# Fitting a nanobody to a fungal cyclin domain

How do you grip a protein surface where greasy side chains sit right beside charged ones? A binder has to cover the former without burying the latter unpaired. That is the problem posed by this largely helical site on a cyclin N-terminal domain-containing protein from Basidiobolus meristosporus CBS 931.73.

The target sequence: MRLWYGVEHQRGHMLEVFCDRVLAWCETSPSIIYLAFKYLQRLKQYCPSLSGSAGSEIRILSIALLIAHKYLEDRPFNSRTWSVITGLPAKEIEVMEREFLACIRYQVHVSSGEYHKWKQLIDFHNDQYLQMIPWQYNS

The starting nanobody: EVQLVESGGGQVETGGSLRLSCQASGSTSSILANAWFRQRPGKEREFVATISSDGSWITYGSSVKGRFTISRDNAKSTVYLQMNSLKPEDTAVYYCYALTRRGESWGQGTQVTVSS

Co-folded model of the target and the binder:
Amino acid sequence: MRLWYGVEHQRGHMLEVFCDRVLAWCETSPSIIYLAFKYLQRLKQYCPSLSGSAGSEIRILSIALLIAHKYLEDRPFNSRTWSVITGLPAKEIEVMEREFLACIRYQVHVSSGEYHKWKQLIDFHNDQYLQMIPWQYNS
Amino acid sequence: EVQLVESGGGQVETGGSLRLSCQASGSTSSILANAWFRQRPGKEREFVATISSDGSWITYGSSVKGRFTISRDNAKSTVYLQMNSLKPEDTAVYYCYALTRRGESWGQGTQVTVSS
Repeated sequence: MRLWYGVEHQRGHMLEVFCDRVLAWCETSPSIIYLAFKYLQRLKQYCPSLSGSAGSEIRILSIALLIAHKYLEDRPFNSRTWSVITGLPAKEIEVMEREFLACIRYQVHVSSGEYHKWKQLIDFHNDQYLQMIPWQYNS
Repeated sequence: EVQLVESGGGQVETGGSLRLSCQASGSTSSILANAWFRQRPGKEREFVATISSDGSWITYGSSVKGRFTISRDNAKSTVYLQMNSLKPEDTAVYYCYALTRRGESWGQGTQVTVSS
């Protein structure tokens, strides 16, 4: 989980706030977040140089979320809406989407089994972190 | 359903300032974010600034960053755009925008003219 929120505390907070905003705006289950992180895993696997761009974590995460939203929703947000969400020009978003998709070989499908395995992995890391905080066991 | 009404447009000299207001009515609790867009003569409508409904998320287009400030007053259901250091290139119709779960809503636009 922390791998995708960046290495600095400030950037990790920004990414978490951004993800919370997208979840509230999409009115959908957390599936969009898990799916977006799966796409980031595929991006890192197939195009490690692109995923390593300095200062681009929010930009790359935004595109992963956009693609996940299109995969999950009958009426996905258009480029203008994502421009509002991200502050990026709509044409830049369209180019980045095309490049992202090409990099992951257009592998946007995630089977039910693959999805649940991935979700369990993400949840396990979160549970381990929370269980290391002693005061939560007394609640 | 959300209705948006802009005000505060007008004519100002280069280097001057204007403050635009956008009053929202209707289902204002459904608003997720507000934004300003503008359409310059002969150009397509372009993004200017965004503010989330709770004020915690603000972004700007590169051409206005440092000169314009978006803000909101939720008690008045009003969003503002403070425009400073205005240039002739800022001459445009400025549109208020609201994003809701059901889609987007637009105001009718207000003209801003910056004379040299």

All structures and binding outcomes here are computed, and none is measured. Residues are numbered sequentially along each chain, without an antibody numbering scheme.

The site includes the target's hydrophobic W25 and V84 and its charged R21, E27 and R80. Each trial mutates the binder and is compared with the reference, the best design so far.

## CDR1 and CDR3 around W25 and E27

Would the binder be predicted to bind better or worse after L32->K and Y97->W? L32 rests on the target's W25, and Y97 on its V84.

Better, and both mutations enter the reference. K32 keeps the W25 contact and adds a salt bridge to the target's E27, while W97 covers the target's T81 as well as V84. Lysine plausibly suits this spot because it offers a hydrocarbon stem to the ring and a positive tip to the acid, though either mutation could carry the gain.

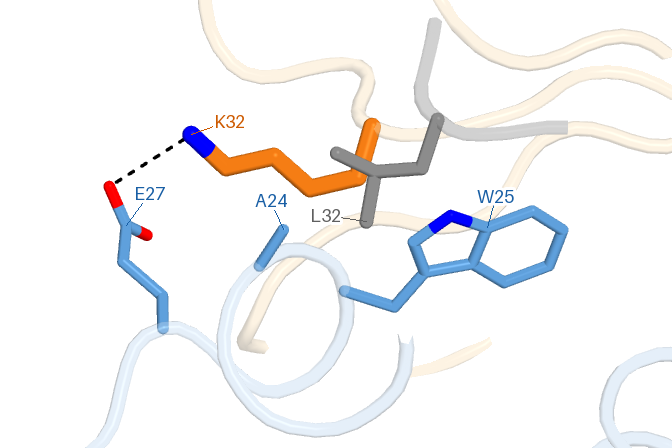
L32->K beside the target's A24, W25 and E27, with the old side chain gray, the new one orange and target residues blue. Here and below, any dashes link polar atoms that lie close in one sampled model; only those that persist from model to model count as bonds in the text.

Suppose someone swapped in K32->E and G103->I. Would that be a predicted upgrade? K32 pairs with the target's E27, and G103 grazes its F77.

No, a large downgrade, with no reliable binding pose. Glutamate probably repels E27, and isoleucine may restrict a loop where glycine allows freedom.

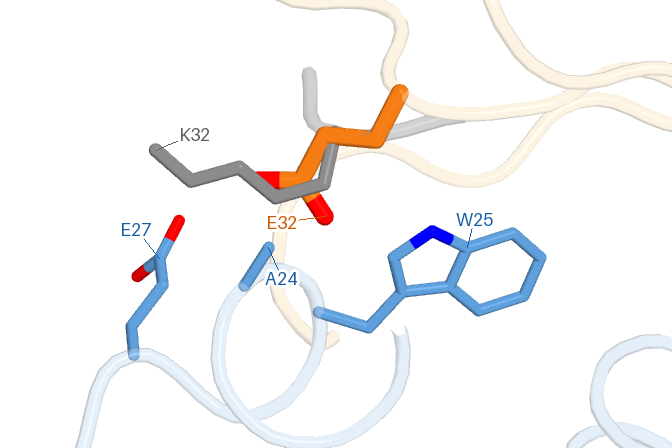
K32->E near the target's A24, W25 and E27.

Do S52->T and R101->Q weaken the modelled interaction? S52 lies against the target's W25, and R101 forms a salt bridge with its E73.

Yes, severely, and the binder cannot be placed with confidence. Glutamine gives up the charge pairing, and threonine's extra methyl may crowd W25.

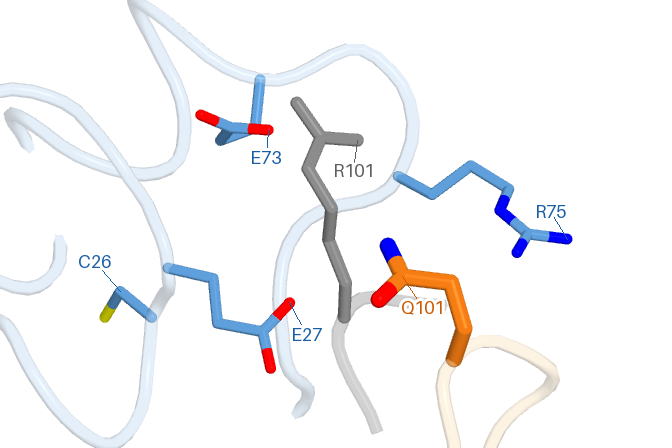
R101->Q with the target's C26, E27, E73 and R75.

Is the variant with T28->I, W97->Y and R102->S predicted to bind more strongly? T28 has no lasting contact, W97 covers the target's T81 and V84, and R102 sits near its similarly charged R75.

No, it appears to bind more weakly. I28 and S102 make no steady contact, and Y97 keeps only V84. The binder's T50 regains a hydrogen bond to the target's V84 backbone, but CDR3 loses its hold on the target's E73, F77 and N78, which may explain the drop.

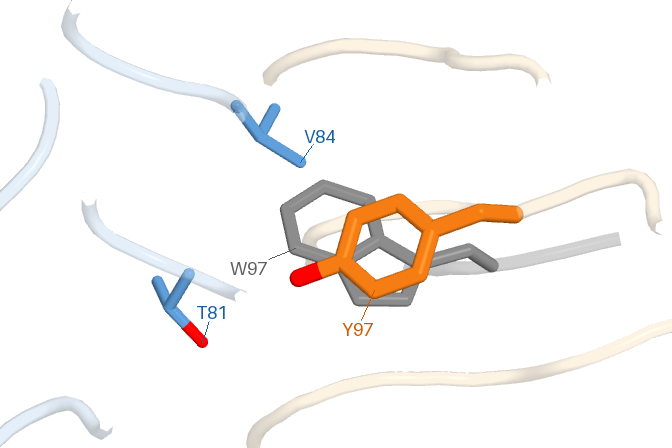
W97->Y beside the target's T81 and V84.

Should binding be better or worse in the model after K32->R and R102->W? K32 spans the target's W25 and E27, while R102 is near its R75.

Much worse, apparently, with no convincing pose. Arginine preserves the charge at 32, so the bulky tryptophan is the likelier culprit, although it is not tested alone.

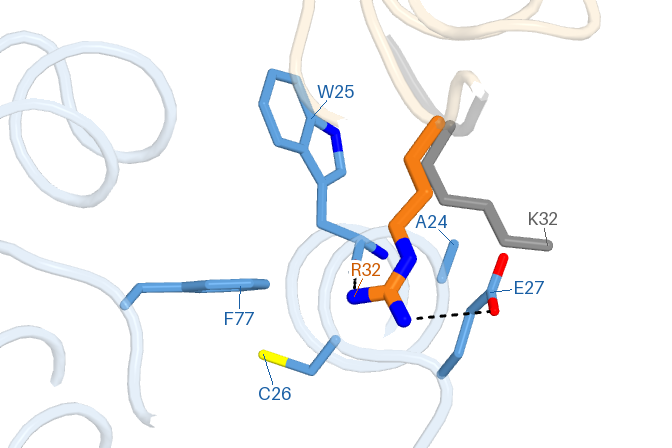
K32->R among the target's A24, W25, C26, E27 and F77.

## CDR2 and its neighboring loops

Suppose we try T50->Y and W57->D. Would that be an upgrade for predicted binding? T50 touches the target's V84, and W57 lies across its R21 and W25.

No, a steep downgrade that leaves the pose uncertain. Aspartate might pair with R21, but it cannot replace a broad aromatic face, and tyrosine may be too large for position 50.

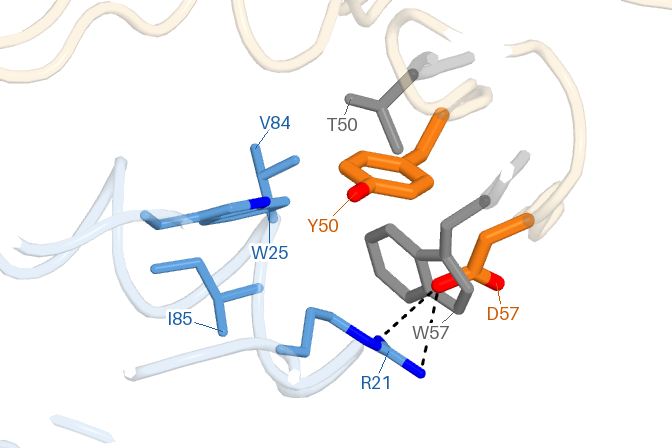
T50->Y and W57->D with the target's R21, W25, V84 and I85.

Do K32->P, A33->W and R102->S weaken the computed interaction? K32 and A33 both meet the target's W25, K32 also pairs with its E27, and R102 neighbors its R75.

Yes, sharply, and no dependable pose emerges. R102->S has already appeared in a design that kept its pose, so suspicion falls on CDR1. Proline removes the charge and constrains the backbone, while tryptophan needs far more room than alanine.

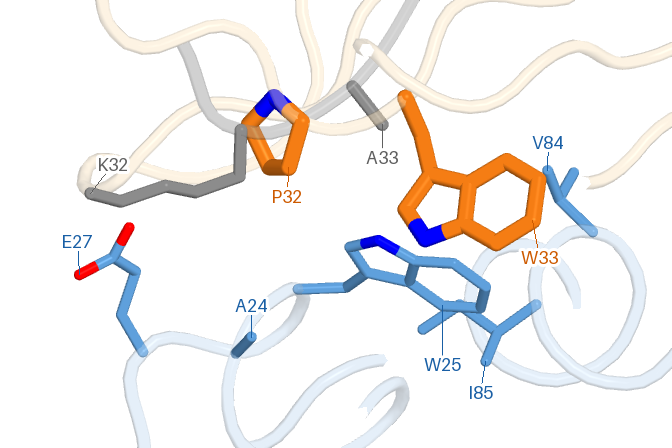
K32->P and A33->W with the target's A24, W25, E27, V84 and I85.

## CDR3 along R80, T81 and V84

Is the variant with R102->L and E104->Q predicted to bind more strongly? R102 is near the target's R75, while E104 hydrogen bonds to its N78 and forms a salt bridge with its R80.

No, it appears far weaker, with no settled pose. Both mutations remove a charge, but the contacts do not reveal which matters.

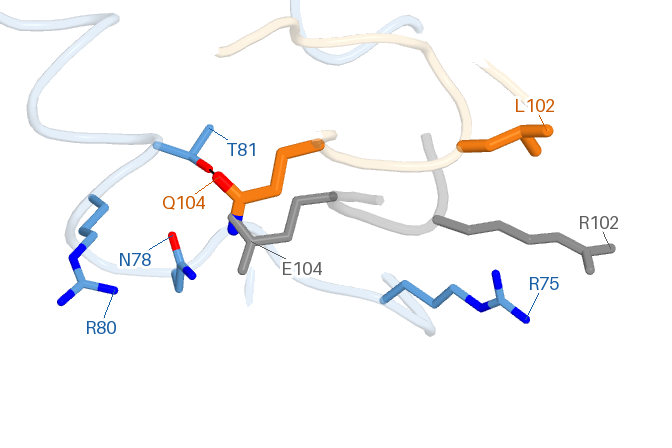
E104->Q and R102->L near the target's R75, N78, R80 and T81.

Would we expect better or worse binding after W97->Y, T100->F and E104->N? W97 covers the target's T81 and V84, T100 brushes its F77, and E104 engages its N78 and R80.

Better, and all three carry forward. Y97 hydrogen bonds to T81 and still touches V84, while F100 and N104 make only glancing contacts. The binder's A35 gains the target's V84, and its F47 gains the target's S83 and G87. A shift in how the binder sits may be responsible, and the R80 salt bridge seems dispensable.

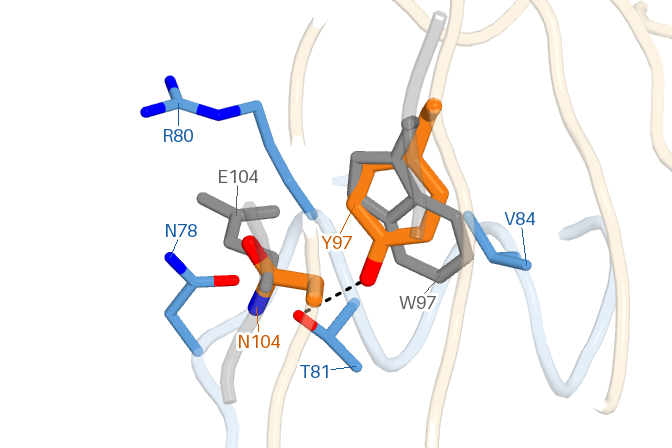
W97->Y and E104->N with the target's N78, R80, T81 and V84.

Suppose someone introduced Y97->R, L99->A and R101->L. Would the model call that an upgrade? Y97 meets the target's T81 and V84, L99 its W25 and I85, and R101 its C26 and E27.

No, a major downgrade, without a trustworthy pose. Together these mutations put a charge by V84, shrink a hydrophobic contact and remove a positive charge beside E27. Any of them could hurt.

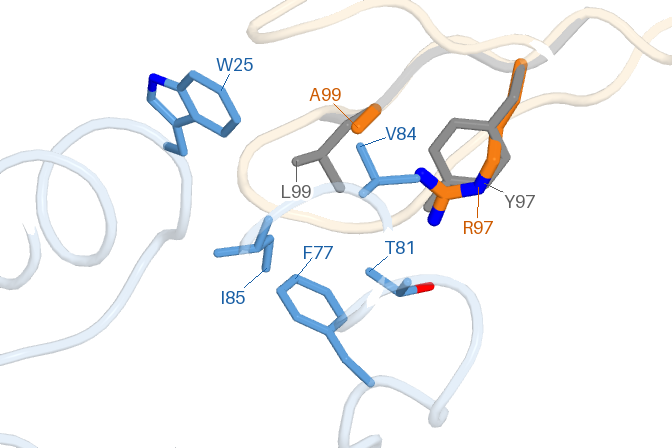
Y97->R and L99->A, laid onto the earlier design's pose, with the target's W25, F77, T81, V84 and I85.

## The surface between R21, W25 and V84

Do T50->I and F100->L weaken the predicted interaction? T50 touches the target's W25 and V84 and hydrogen bonds to the V84 backbone, while F100 skims its W25 and F77.

Yes, greatly, and the pose becomes unreliable. Isoleucine has no hydroxyl for that bond, a plausible cause, though the smaller side chain at 100 may contribute.

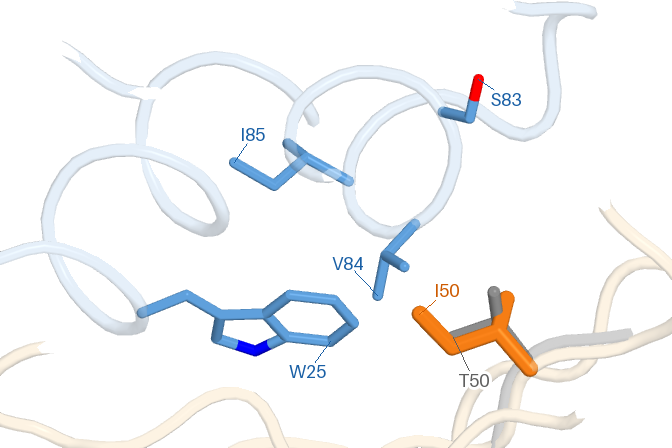
T50->I, laid onto the earlier design's pose, with the target's W25, S83, V84 and I85.

Is the variant with A33->I, S52->R and R102->Y predicted to bind more strongly? A33 and S52 sit against the target's W25, while R102 now touches its E27 and pairs with its E73.

No, it appears much weaker, and its placement is unresolved. The larger side chains probably crowd W25, and tyrosine cannot keep the salt bridge.

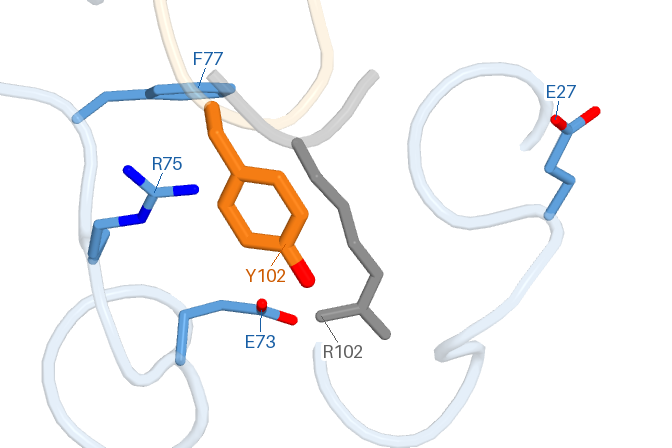
R102->Y near the target's E27, E73, R75 and F77.

Would modelled binding be better or worse after T50->V and W57->F? T50 touches the target's W25 and bonds to its V84 backbone, while W57 covers its R21, W25 and I85.

Worse, apparently. V50 retains only packing against V84, and F57 keeps R21 and W25 but loses I85. Valine is shaped much like threonine, so the missing hydroxyl is a reasonable suspect, though phenylalanine also lacks tryptophan's polar group.

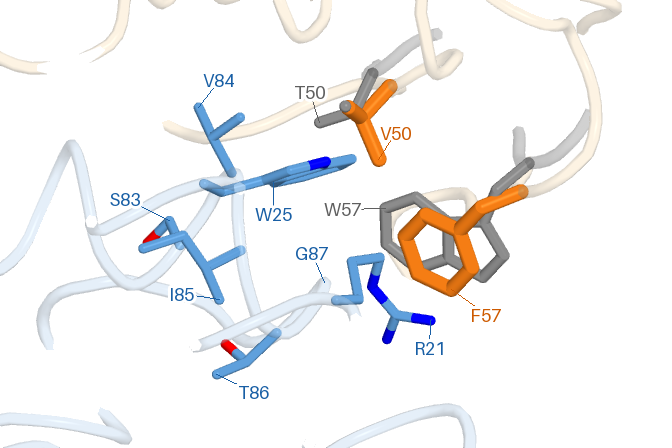
W57->F and T50->V with the target's R21, W25 and S83 through G87.

Suppose we swap in K32->R and W57->Y. Would that be a predicted upgrade? In this reference, K32 rests on the target's W25, and W57 on its R21, W25 and I85.

Yes, an upgrade, and both join the reference. R32 stays on W25, and Y57 keeps R21 and W25 while losing I85. The binder's R101 gains hydrogen bonds to the backbone of the target's L23, A24 and C26, which may account for the gain. Arginine is evidently tolerated at 32 here.

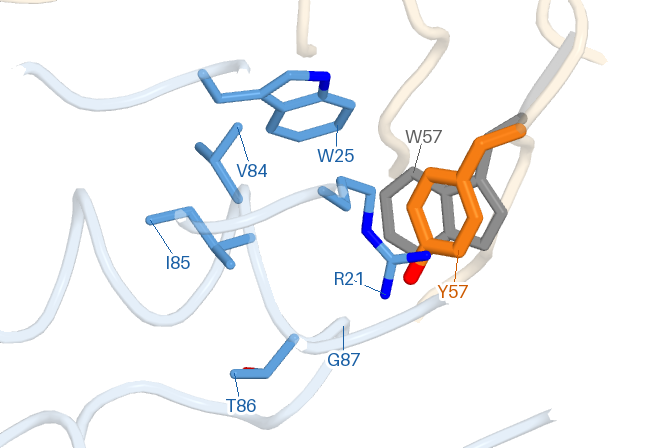
W57->Y with the target's R21, W25 and V84 through G87.

## Position 32 and the loops around it

Do R32->K, Y97->N and N104->L weaken the computed interaction? R32 touches the target's W25, Y97 meets its T81 and V84, and N104 just brushes T81.

No, the interaction tightens, and all three are kept. K32 restores the salt bridge to the target's E27, and the binder's R101 forms one too. N97 hardly reaches V84, but L104 lies against the target's R80, T81 and V84. Leucine may be taking over the surface that tyrosine vacates.

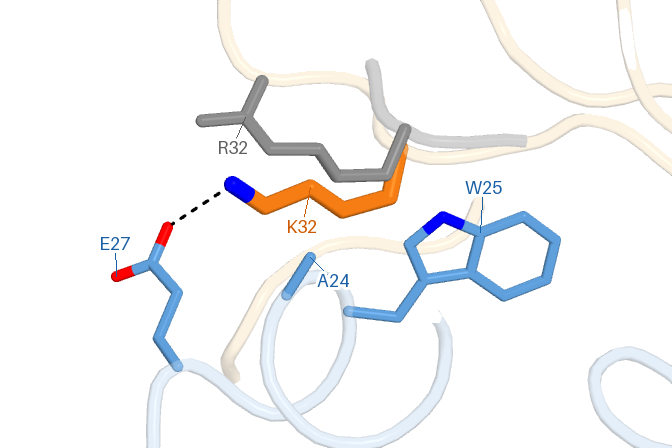
R32->K beside the target's A24, W25 and E27.

Is the variant with K32->F and Y57->W predicted to bind more strongly? K32 engages the target's W25 and E27, while Y57 lies on its R21 and W25 and now hydrogen bonds to R21.

No, it appears far weaker. F32 keeps W25, and W57 adds the target's I85, but the salt bridge and hydrogen bond are gone. Extra hydrophobic contact seems a poor trade for those polar pairings.

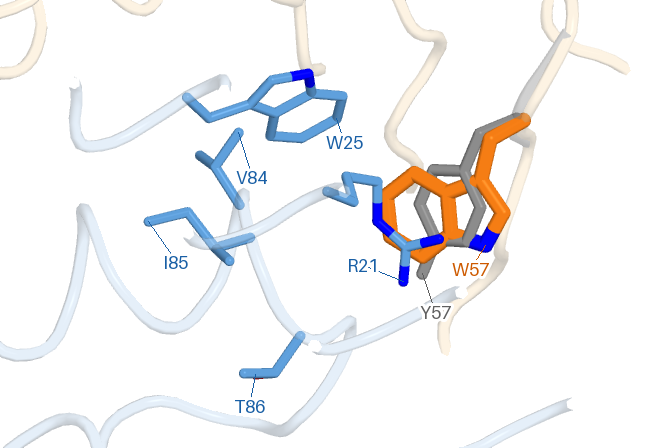
Y57->W with the target's R21, W25, V84, I85 and T86.

Would predicted binding be better or worse after K32->E, T59->E and G103->D? K32 pairs with the target's E27, T59 grazes its G87, and G103 lightly touches its F77 and T81.

Far worse, with no credible pose. Glutamate again faces E27, making repulsion a likely factor, and the other acids may lack partners.

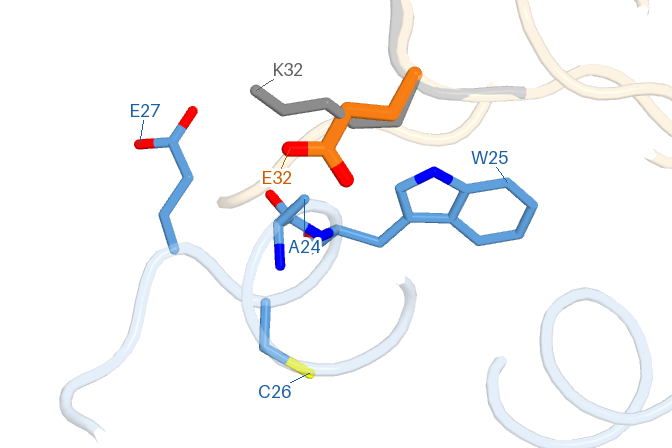
K32->E, laid onto the earlier design's pose, with the target's A24, W25, C26 and E27.

Suppose someone swapped in K32->F, A33->W and L99->F. Would we expect an upgrade? All three original residues touch the target's W25, with K32 also reaching its E27 and L99 its V84.

No, a large downgrade, and the model finds no pose it trusts. So many rings probably overfill the space around W25, and K32's charge is lost too.

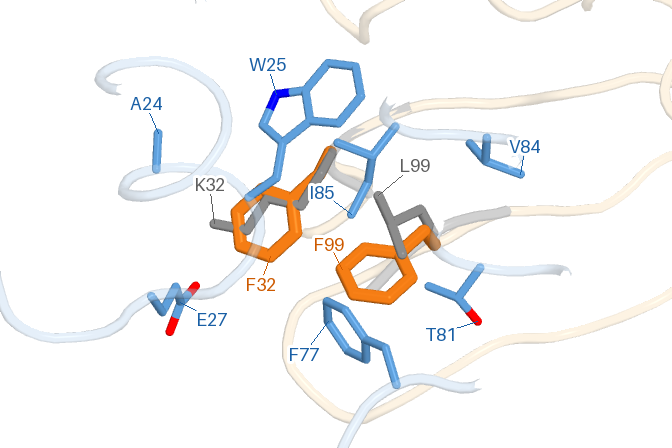
L99->F and K32->F, laid onto the earlier design's pose, with the target's A24, W25, E27, F77, T81, V84 and I85.

## What this target wants

The best design overall comes from the trial with R32->K, Y97->N and N104->L. Relative to the start, it carries L32->K, W57->Y, Y97->N, T100->F and E104->L. It is predicted to bind far better, with a confidently modelled interface.

Its sequence: EVQLVESGGGQVETGGSLRLSCQASGSTSSIKANAWFRQRPGKEREFVATISSDGSYITYGSSVKGRFTISRDNAKSTVYLQMNSLKPEDTAVYYCNALFRRGLSWGQGTQVTVSS

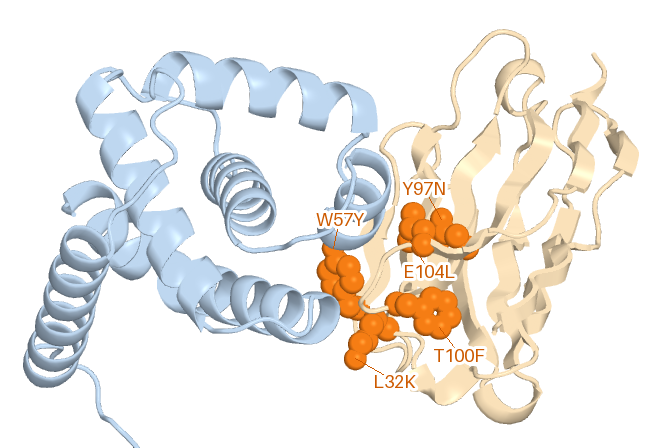
The whole final complex, with the target pale blue, the binder pale orange and side chains that differ from the start shown as orange spheres.

The predictions favor a close fit around the target's W25 and V84, with polar partners at the edges. On the binder, that means small residues at 33 and 52, leucine at 99, and threonine at 50 to hydrogen bond to the V84 backbone. They favor positive side chains at 32 and 101 facing the target's E27, and tyrosine at 57 against its R21 and W25. Leucine at 104, accompanied by asparagine at 97, covers the target's R80, T81 and V84, while the binder's framework F37, F47 and W106 extend the contact along that helix.

The predictions argue against acids at binder position 32, extra bulk at 33 or 52, and losing the hydroxyl at 50. Every variant that replaces the binder's R102 also fares worse, though its contacts do not consistently explain why. Since these mutations all come in combinations, each single-position preference remains an inference.